Engineer: The target is cytochrome C biogenesis protein CcdA from the Parcubacteria group.

Target sequence: MVSLYITCKNLEEGEKIGEAVMNIRAAGCINMFPTQSVWRNDETDSLEKHEEVVLIVKTLESKVQEIEDLVRKVGSYKAPCIASLTVSRINREYKEWLGRVVV

Starting antibody Fv: VH: EVQLVQSGAEVKKPGASVKVSCKASGYDFEIFNIHWVRQAPGQGLEWIGYIALIIDKPTYRRKFQGRVTMTADTSTSTVYMELSSLRSEDTAVYYCARYRGLFKKDKTDYWGQGTLVTVSS VL: DVQVTQSPSSLSASVGDRVTITCRSSQSVKSFRGKISLSWYLHKPGKAPQLLIYEASKRASGVPDRFSGSGSGTDFTLTISSLQPEDFATYYCQQEYGGIPTFGQGTKVEIK

Predicted complex (target, then binder):
Amino acid sequence: MVSLYITCKNLEEGEKIGEAVMNIRAAGCINMFPTQSVWRNDETDSLEKHEEVVLIVKTLESKVQEIEDLVRKVGSYKAPCIASLTVSRINREYKEWLGRVVV
Amino acid sequence: EVQLVQSGAEVKKPGASVKVSCKASGYDFEIFNIHWVRQAPGQGLEWIGYIALIIDKPTYRRKFQGRVTMTADTSTSTVYMELSSLRSEDTAVYYCARYRGLFKKDKTDYWGQGTLVTVSS
Amino acid sequence: DVQVTQSPSSLSASVGDRVTITCRSSQSVKSFRGKISLSWYLHKPGKAPQLLIYEASKRASGVPDRFSGSGSGTDFTLTISSLQPEDFATYYCQQEYGGIPTFGQGTKVEIK
Repeated sequence: MVSLYITCKNLEEGEKIGEAVMNIRAAGCINMFPTQSVWRNDETDSLEKHEEVVLIVKTLESKVQEIEDLVRKVGSYKAPCIASLTVSRINREYKEWLGRVVV
Repeated sequence: EVQLVQSGAEVKKPGASVKVSCKASGYDFEIFNIHWVRQAPGQGLEWIGYIALIIDKPTYRRKFQGRVTMTADTSTSTVYMELSSLRSEDTAVYYCARYRGLFKKDKTDYWGQGTLVTVSS
Repeated sequence: DVQVTQSPSSLSASVGDRVTITCRSSQSVKSFRGKISLSWYLHKPGKAPQLLIYEASKRASGVPDRFSGSGSGTDFTLTISSLQPEDFATYYCQQEYGGIPTFGQGTKVEIK
């Protein structure tokens, strides 16, 4: 099992990504929540604050590339954050369920 | 507004192929799957398969595997369903459909108007 | 595959009658998180199918209040509380548990 940490522009974009991921049955669960991000603008060397949306996508390692490709296609960012977080342990019933619903 | 518009009726002989088009408008075409469903005269609704447009990947009911091909043209927002080796029992009205979205406010499906395919000698 | 069966196959009723149609799935269509993947459709000759009920009990947009759905597990019911002339149609239940839809055989509602 892996969790993909994805940032996107706003809730509408997060919903599009979530809809697309679930429509291809690539994940069992997606959590979405607003966040504030601070980042350095590499063109101006200044710090900027932006409101974003985080997606946490519960899926299998075999689906990571497909979800990355989807995020690049659907999302608006030129260089989106798509980080694969390894899950060292998860309760058995969730793992078994995830294996049944991810195709 | 969401619309699915299908190609016109077809008359075919046994052994031929038919290709039905379904043009989508009013939404982000690649986000949603397109399903195909048919109804033969005097019969119920029968699901044929769907195409996942975001990854250009069809899934077919086993009964149709090997005879059906679903493709899409993203530039025209059009999905195609081709059924080969036609038999008289393939005579039916064929529908394309987009199911309701998870996040969309209106909770309804969108269906094409149907395409009558008649297979007769 | 999950199969769904409807009863009755047909019925006759008068305008104003309460109509009940049942659907039984071969296995539970309730997900791990409790979503019930059972829908009801109305279909008239020459028209596209119309979604009436999704997730067993939720009315689709624009569907009149006289249509209601109930049930969980494997047994489901569509109820039309007061049949109207426009409700003369064939009704289908559909499951989509596991992502592969199957339709019931249909129930034809005829107005006397």

Analyst: All structures and outcomes here are predicted rather than measured, so real binding may differ.

Engineer: Numbering each chain sequentially, what does VH G101H+F103H do in CDR-H3?

Analyst: It ranks far worse than the start. VH Phe103 originally lies against the target's Glu15, Glu19 and Met32, with a backbone hydrogen bond to Glu19, which VH Gly101 only grazes. The mutant cannot be placed reliably, so its contacts offer no explanation.

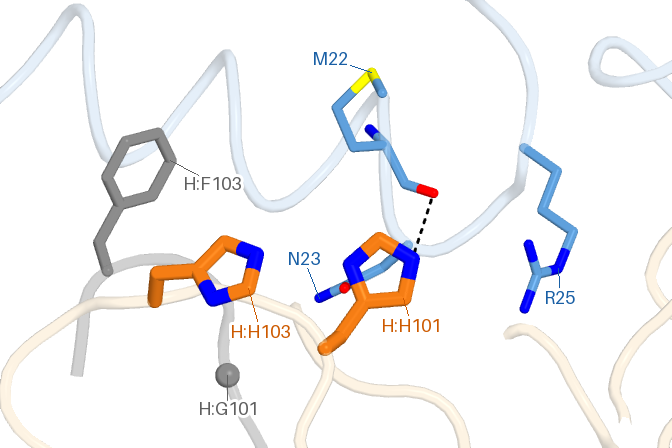
VH G101H+F103H with the old binder overlaid on the new pose, showing old side chains in gray, new ones in orange, and target Met22, Asn23 and Arg25 in blue. These views use one predicted model apiece and draw its polar contacts as dashes; only those that persist from model to model count as bonds in the text.

Engineer: What about VL G98L in CDR-L3?

Analyst: Predicted affinity is higher, making this the running best. The glycine brushes target Arg25, while leucine also lightly reaches Arg100. VH Leu102 now rests against target Glu19 too, so the benefit may be partly indirect.

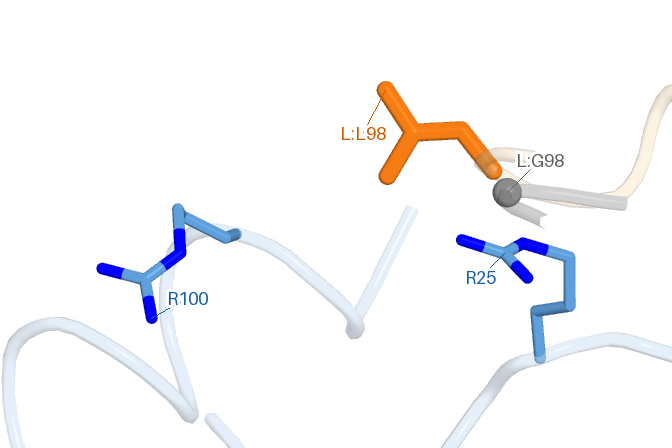
VL G98L beside target Arg25 and Arg100.

Engineer: And VH I31A in CDR-H1?

Analyst: It is expected to hurt badly. Alanine keeps the backbone hydrogen bond to target Asn23 but loses isoleucine's contacts with Glu19, Ala20 and Val74. Other VH contacts with target Glu19 and Glu66 also go, suggesting that the branched hydrophobic side chain helps seat the neighbouring loops.

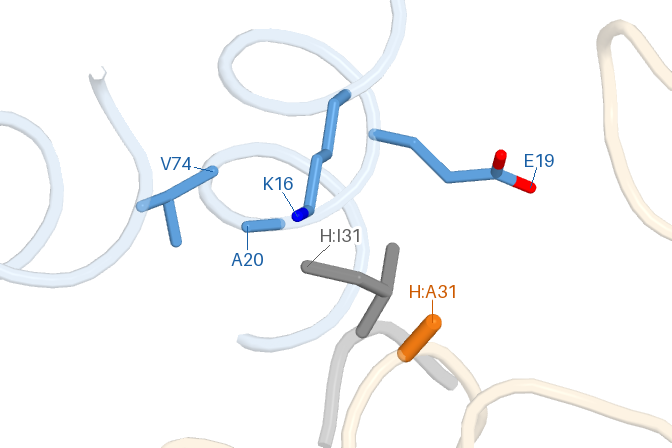
VH I31A with target Lys16, Glu19, Ala20 and Val74.

Engineer: How does VH F32R fare next door?

Analyst: It underperforms in silico. The ring lies against target Glu19, whereas arginine forms no salt bridge and only skims Asn23. VH Ile31 loses packing, VH Phe103 loses its hydrogen bond, and VH Asp106 approaches the like-charged target Glu19. Shape seems to matter more here than positive charge.

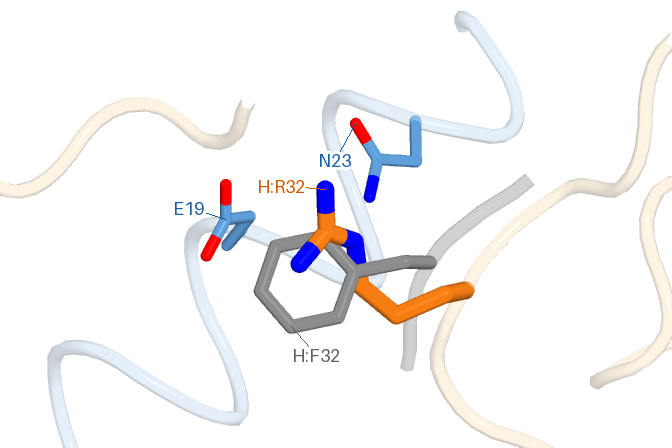
VH F32R near target Glu19 and Asn23.

Engineer: What comes of VH I54V+L102I, in CDR-H2 and CDR-H3?

Analyst: The pair is predicted to be harmless but no better, and is not kept. The shorter valine stops packing against target Lys73 but still meets Leu70. VH Ile102 retains target Glu19 and adds Met22. Both backbone hydrogen bonds survive these conservative mutations.

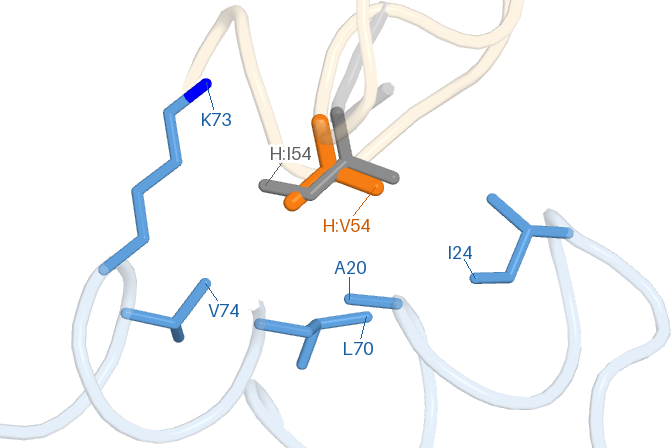
VH I54V among target Ala20, Ile24, Leu70, Lys73 and Val74.

Engineer: And VH E30Y+I55K+G101R+F103M, across all three VH loops?

Analyst: Predicted affinity is lower. VH Lys55 and VH Arg101 gain salt bridges to target Glu66 and Glu19, respectively. However, VH Tyr30 trades a salt bridge with target Lys73 for packing and a hydrogen bond, and VH Met103 reaches target Gly18 instead of Met32. The new charge pairs apparently cannot offset the other changes.

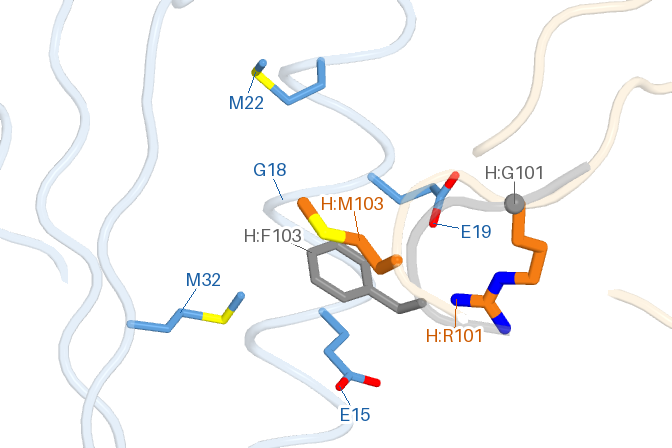
VH G101R+F103M with target Glu15, Gly18, Glu19, Met22 and Met32.

Engineer: What happens with VH I54Y+F103H?

Analyst: It ranks far worse. Tyrosine adds contact with target Ile24 and hydrogen bonds to the backbone of Asp69 and Leu70. Histidine, though, hardly reaches target Glu15 and Glu19 and loses Met32, while VH Ile31 leaves target Val74. The smaller, more polar ring at VH 103 is a plausible cause, but tyrosine's bulk may contribute.

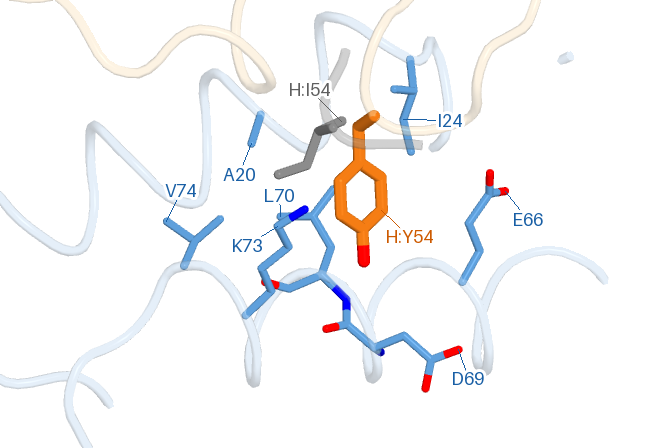
VH I54Y with target residues including Ile24, Asp69, Leu70 and Lys73.

Engineer: How about VH E30A+Y50G+G101I with VL L98N?

Analyst: That is predicted to be very harmful. VH Ile101 gains contact with target Glu19, but VH Ala30 cannot form the salt bridge to target Lys73, and VH Ile31 loses target Glu19 and Val74. VL Asn98 no longer reaches target Arg100. VH Tyr50 has no stable target contact, though removing its ring could loosen CDR-H2.

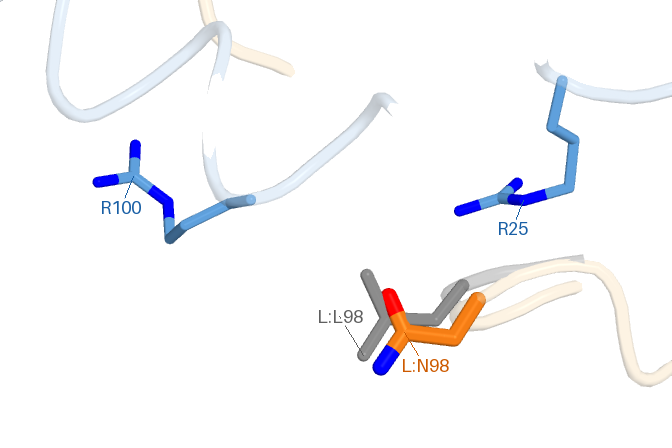
VL L98N beside target Arg25 and Arg100.

Engineer: And VH I54N with VL L98F?

Analyst: Predicted affinity is much lower. Phenylalanine settles against target Arg100, but asparagine keeps only Leu70, giving up both packing and hydrogen bonding with Lys73. VH Phe103 also loses its bond to target Glu19. A polar residue may suit VH 54 poorly, although neither mutation is isolated.

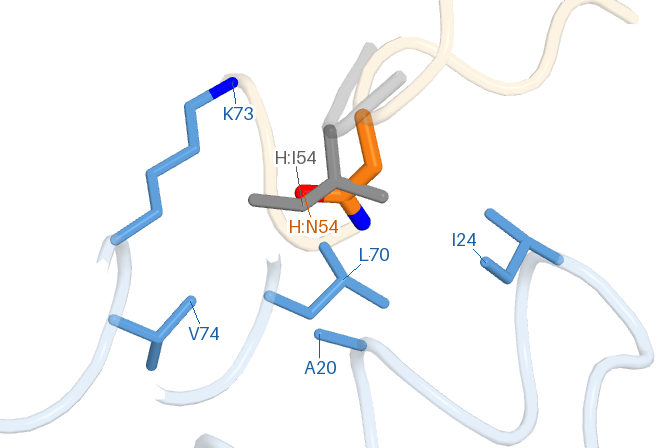
VH I54N among target Ala20, Ile24, Leu70, Lys73 and Val74.

Engineer: What does VH I54L do alone?

Analyst: It ranks about level with the running best, so isoleucine stays. Leucine keeps target Leu70 and Lys73 and adds Ala20 and Ile24, but loses the backbone hydrogen bond to Lys73. Broader hydrophobic contact may compensate for that bond.

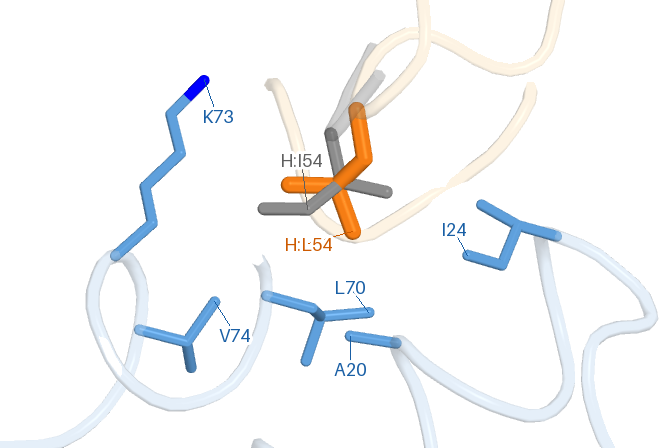
VH I54L with target Ala20, Ile24, Leu70, Lys73 and Val74.

Engineer: What about VH D28F+E30D+F32P+L102F, in CDR-H1 and CDR-H3?

Analyst: It underperforms heavily in silico. VH Phe28 loses the salt bridge to target Lys16, and the shorter VH Asp30 loses the one to target Lys73. VH Pro32 and VH Phe102 both leave target Glu19, the former grazing Asn23 and the latter meeting Met22. Any of these losses could matter.

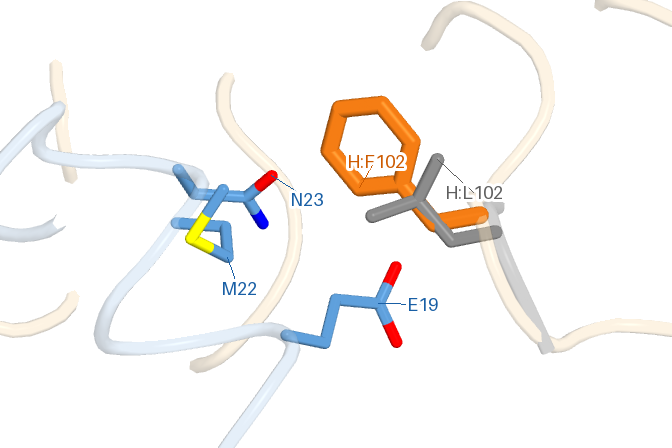
VH L102F near target Glu19, Met22 and Asn23.

Engineer: And VH F32S+N33Q with VL F32G+L98H?

Analyst: It ranks far worse. In the running best, VH Phe32 meets target Glu19, VH Asn33 bonds to target Asn23's backbone, VL Phe32 in CDR-L1 lies against target Tyr94 and Trp97, and VL Leu98 skims target Arg25 and Arg100. Removing both rings may be costly, but the new binding arrangement is too uncertain to interpret.

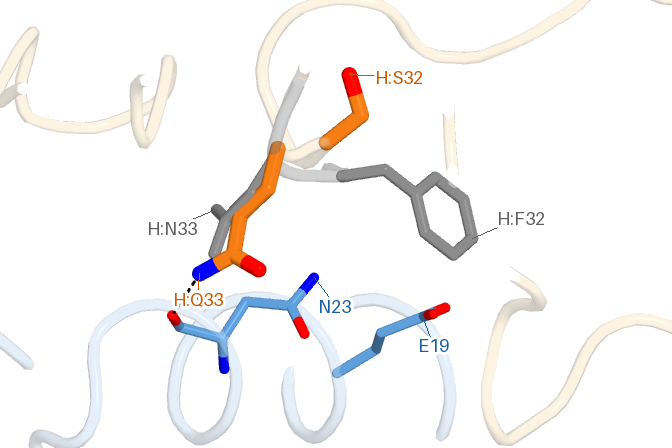
VH F32S+N33Q beside target Glu19 and Asn23.

Engineer: How does VH F103L with VL L98G compare?

Analyst: It is expected to hurt. VH Leu103 keeps target Glu15 and Glu19, including the hydrogen bond, but exchanges Met32 for Gly18. VL Gly98 loses the light touch on target Arg100 and reverses an earlier gain, so the missing ring cannot take all the blame.

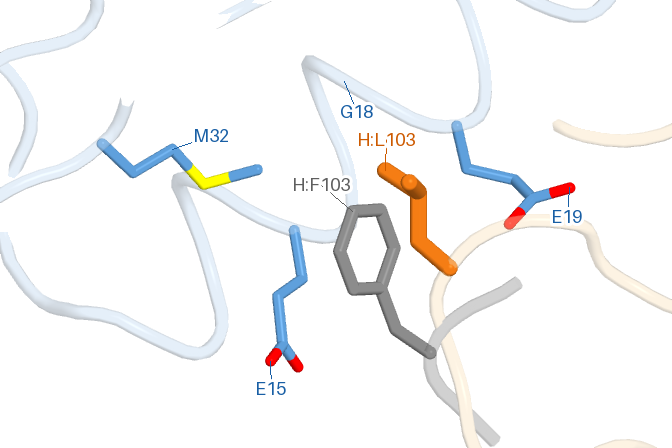
VH F103L with target Glu15, Gly18, Glu19 and Met32.

Engineer: What about VH I55N with VL S31E+F32Y+P101Y, spanning CDR-H2, CDR-L1 and CDR-L3?

Analyst: It outperforms the running best in silico and replaces it. VH Asn55 still lies against target Ile24 and turns packing against Glu66 into a hydrogen bond, a sensible match of amide and carboxylate. VL Tyr32 preserves the aromatic contacts with target Tyr94 and Trp97. VL 31 and VL 101 have no persistent target contact before or after. The new bond may help, but the credit belongs to the set.

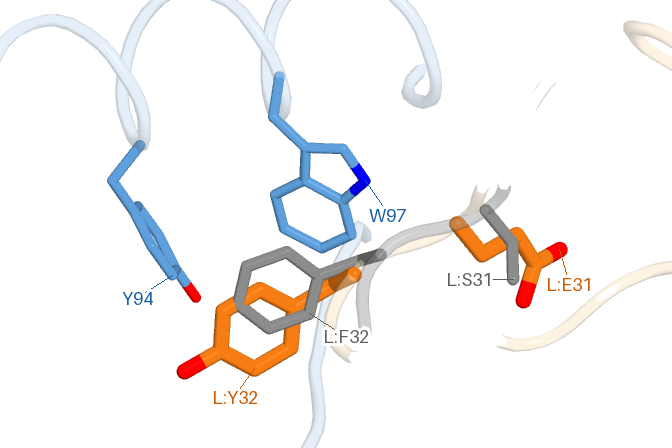
VL S31E+F32Y near target Tyr94 and Trp97.

Engineer: And VL K30I in CDR-L1?

Analyst: Predicted affinity is essentially unchanged, and the mutation is not kept. Lysine has no stable partner on the target, while isoleucine reaches Val101. That added hydrophobic contact apparently contributes little.

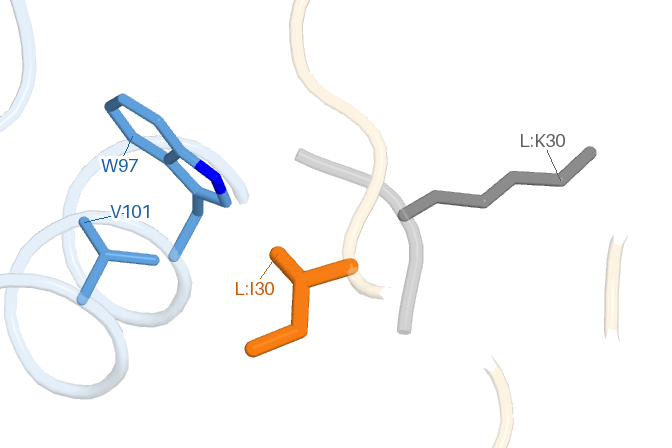
VL K30I beside target Trp97 and Val101.

Engineer: What does VH A52P+L53P do in CDR-H2?

Analyst: It is predicted to be helpful and becomes the running best. VH Pro52 sits against target Ile24, which alanine only brushes, while VH 53 still makes no lasting contact. VH Ile54 loses target Ala20, Ile24 and its hydrogen bond to Lys73. Prolines restrict the backbone and may hold the loop in a favorable shape, though contacts alone do not establish that.

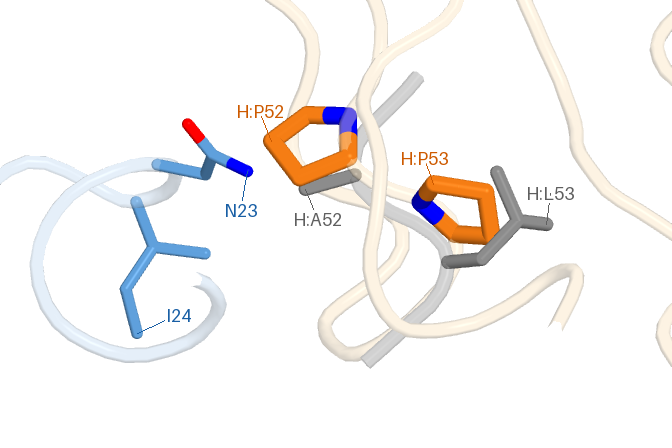
VH A52P+L53P with target Asn23 and Ile24.

Engineer: Which design is best overall?

Analyst: The one carrying VH A52P+L53P+I55N and VL S31E+F32Y+G98L+P101Y. It ranks far better than the start, with a confidently predicted interface.

Its sequence is: VH: EVQLVQSGAEVKKPGASVKVSCKASGYDFEIFNIHWVRQAPGQGLEWIGYIPPINDKPTYRRKFQGRVTMTADTSTSTVYMELSSLRSEDTAVYYCARYRGLFKKDKTDYWGQGTLVTVSS VL: DVQVTQSPSSLSASVGDRVTITCRSSQSVKEYRGKISLSWYLHKPGKAPQLLIYEASKRASGVPDRFSGSGSGTDFTLTISSLQPEDFATYYCQQEYLGIYTFGQGTKVEIK

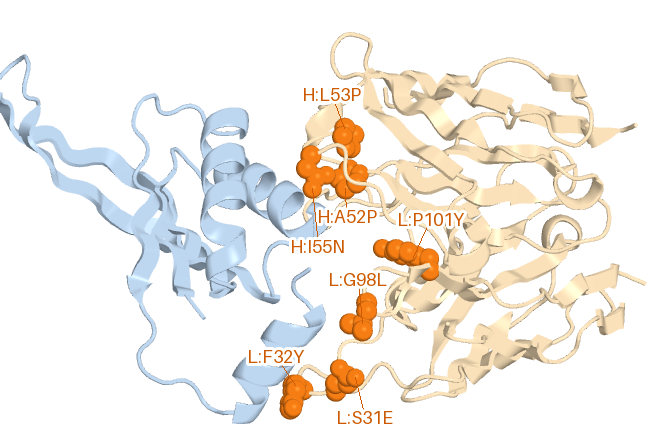
The whole final complex, with the target pale blue, the binder pale orange and side chains that differ from the start as orange spheres.

Engineer: What does this target want from a binder?

Analyst: The predictions favor hydrophobic side chains around the target helix bearing Glu19: VH Ile31, Phe32, Leu102 and Phe103, the last two also bonding to that glutamate through their backbones. Single mutations support VH Ile31 and Phe32 most directly. Every design replacing VH Phe103 ranks worse, though always alongside other mutations.

In CDR-H2, they favor the proline pair, an aliphatic residue at VH 54 against target Leu70, and, as part of a set, VH Asn55 bonding to target Glu66. In VL, they favor an aromatic ring at 32 against target Trp97 and leucine over glycine at 98.

Polar contacts complete the modelled interface. VH Asn33 bonds to target Asn23, and VH Asp28, Glu30 and Lys57 pair with target Lys16, Lys73 and Glu66, respectively. VL Glu96 pairs with target Arg25.

The predictions disfavor trimming VH Ile31 to alanine, placing arginine at VH 32, and combinations that remove interface rings or the CDR-H1 salt bridges, even when new contacts appear elsewhere.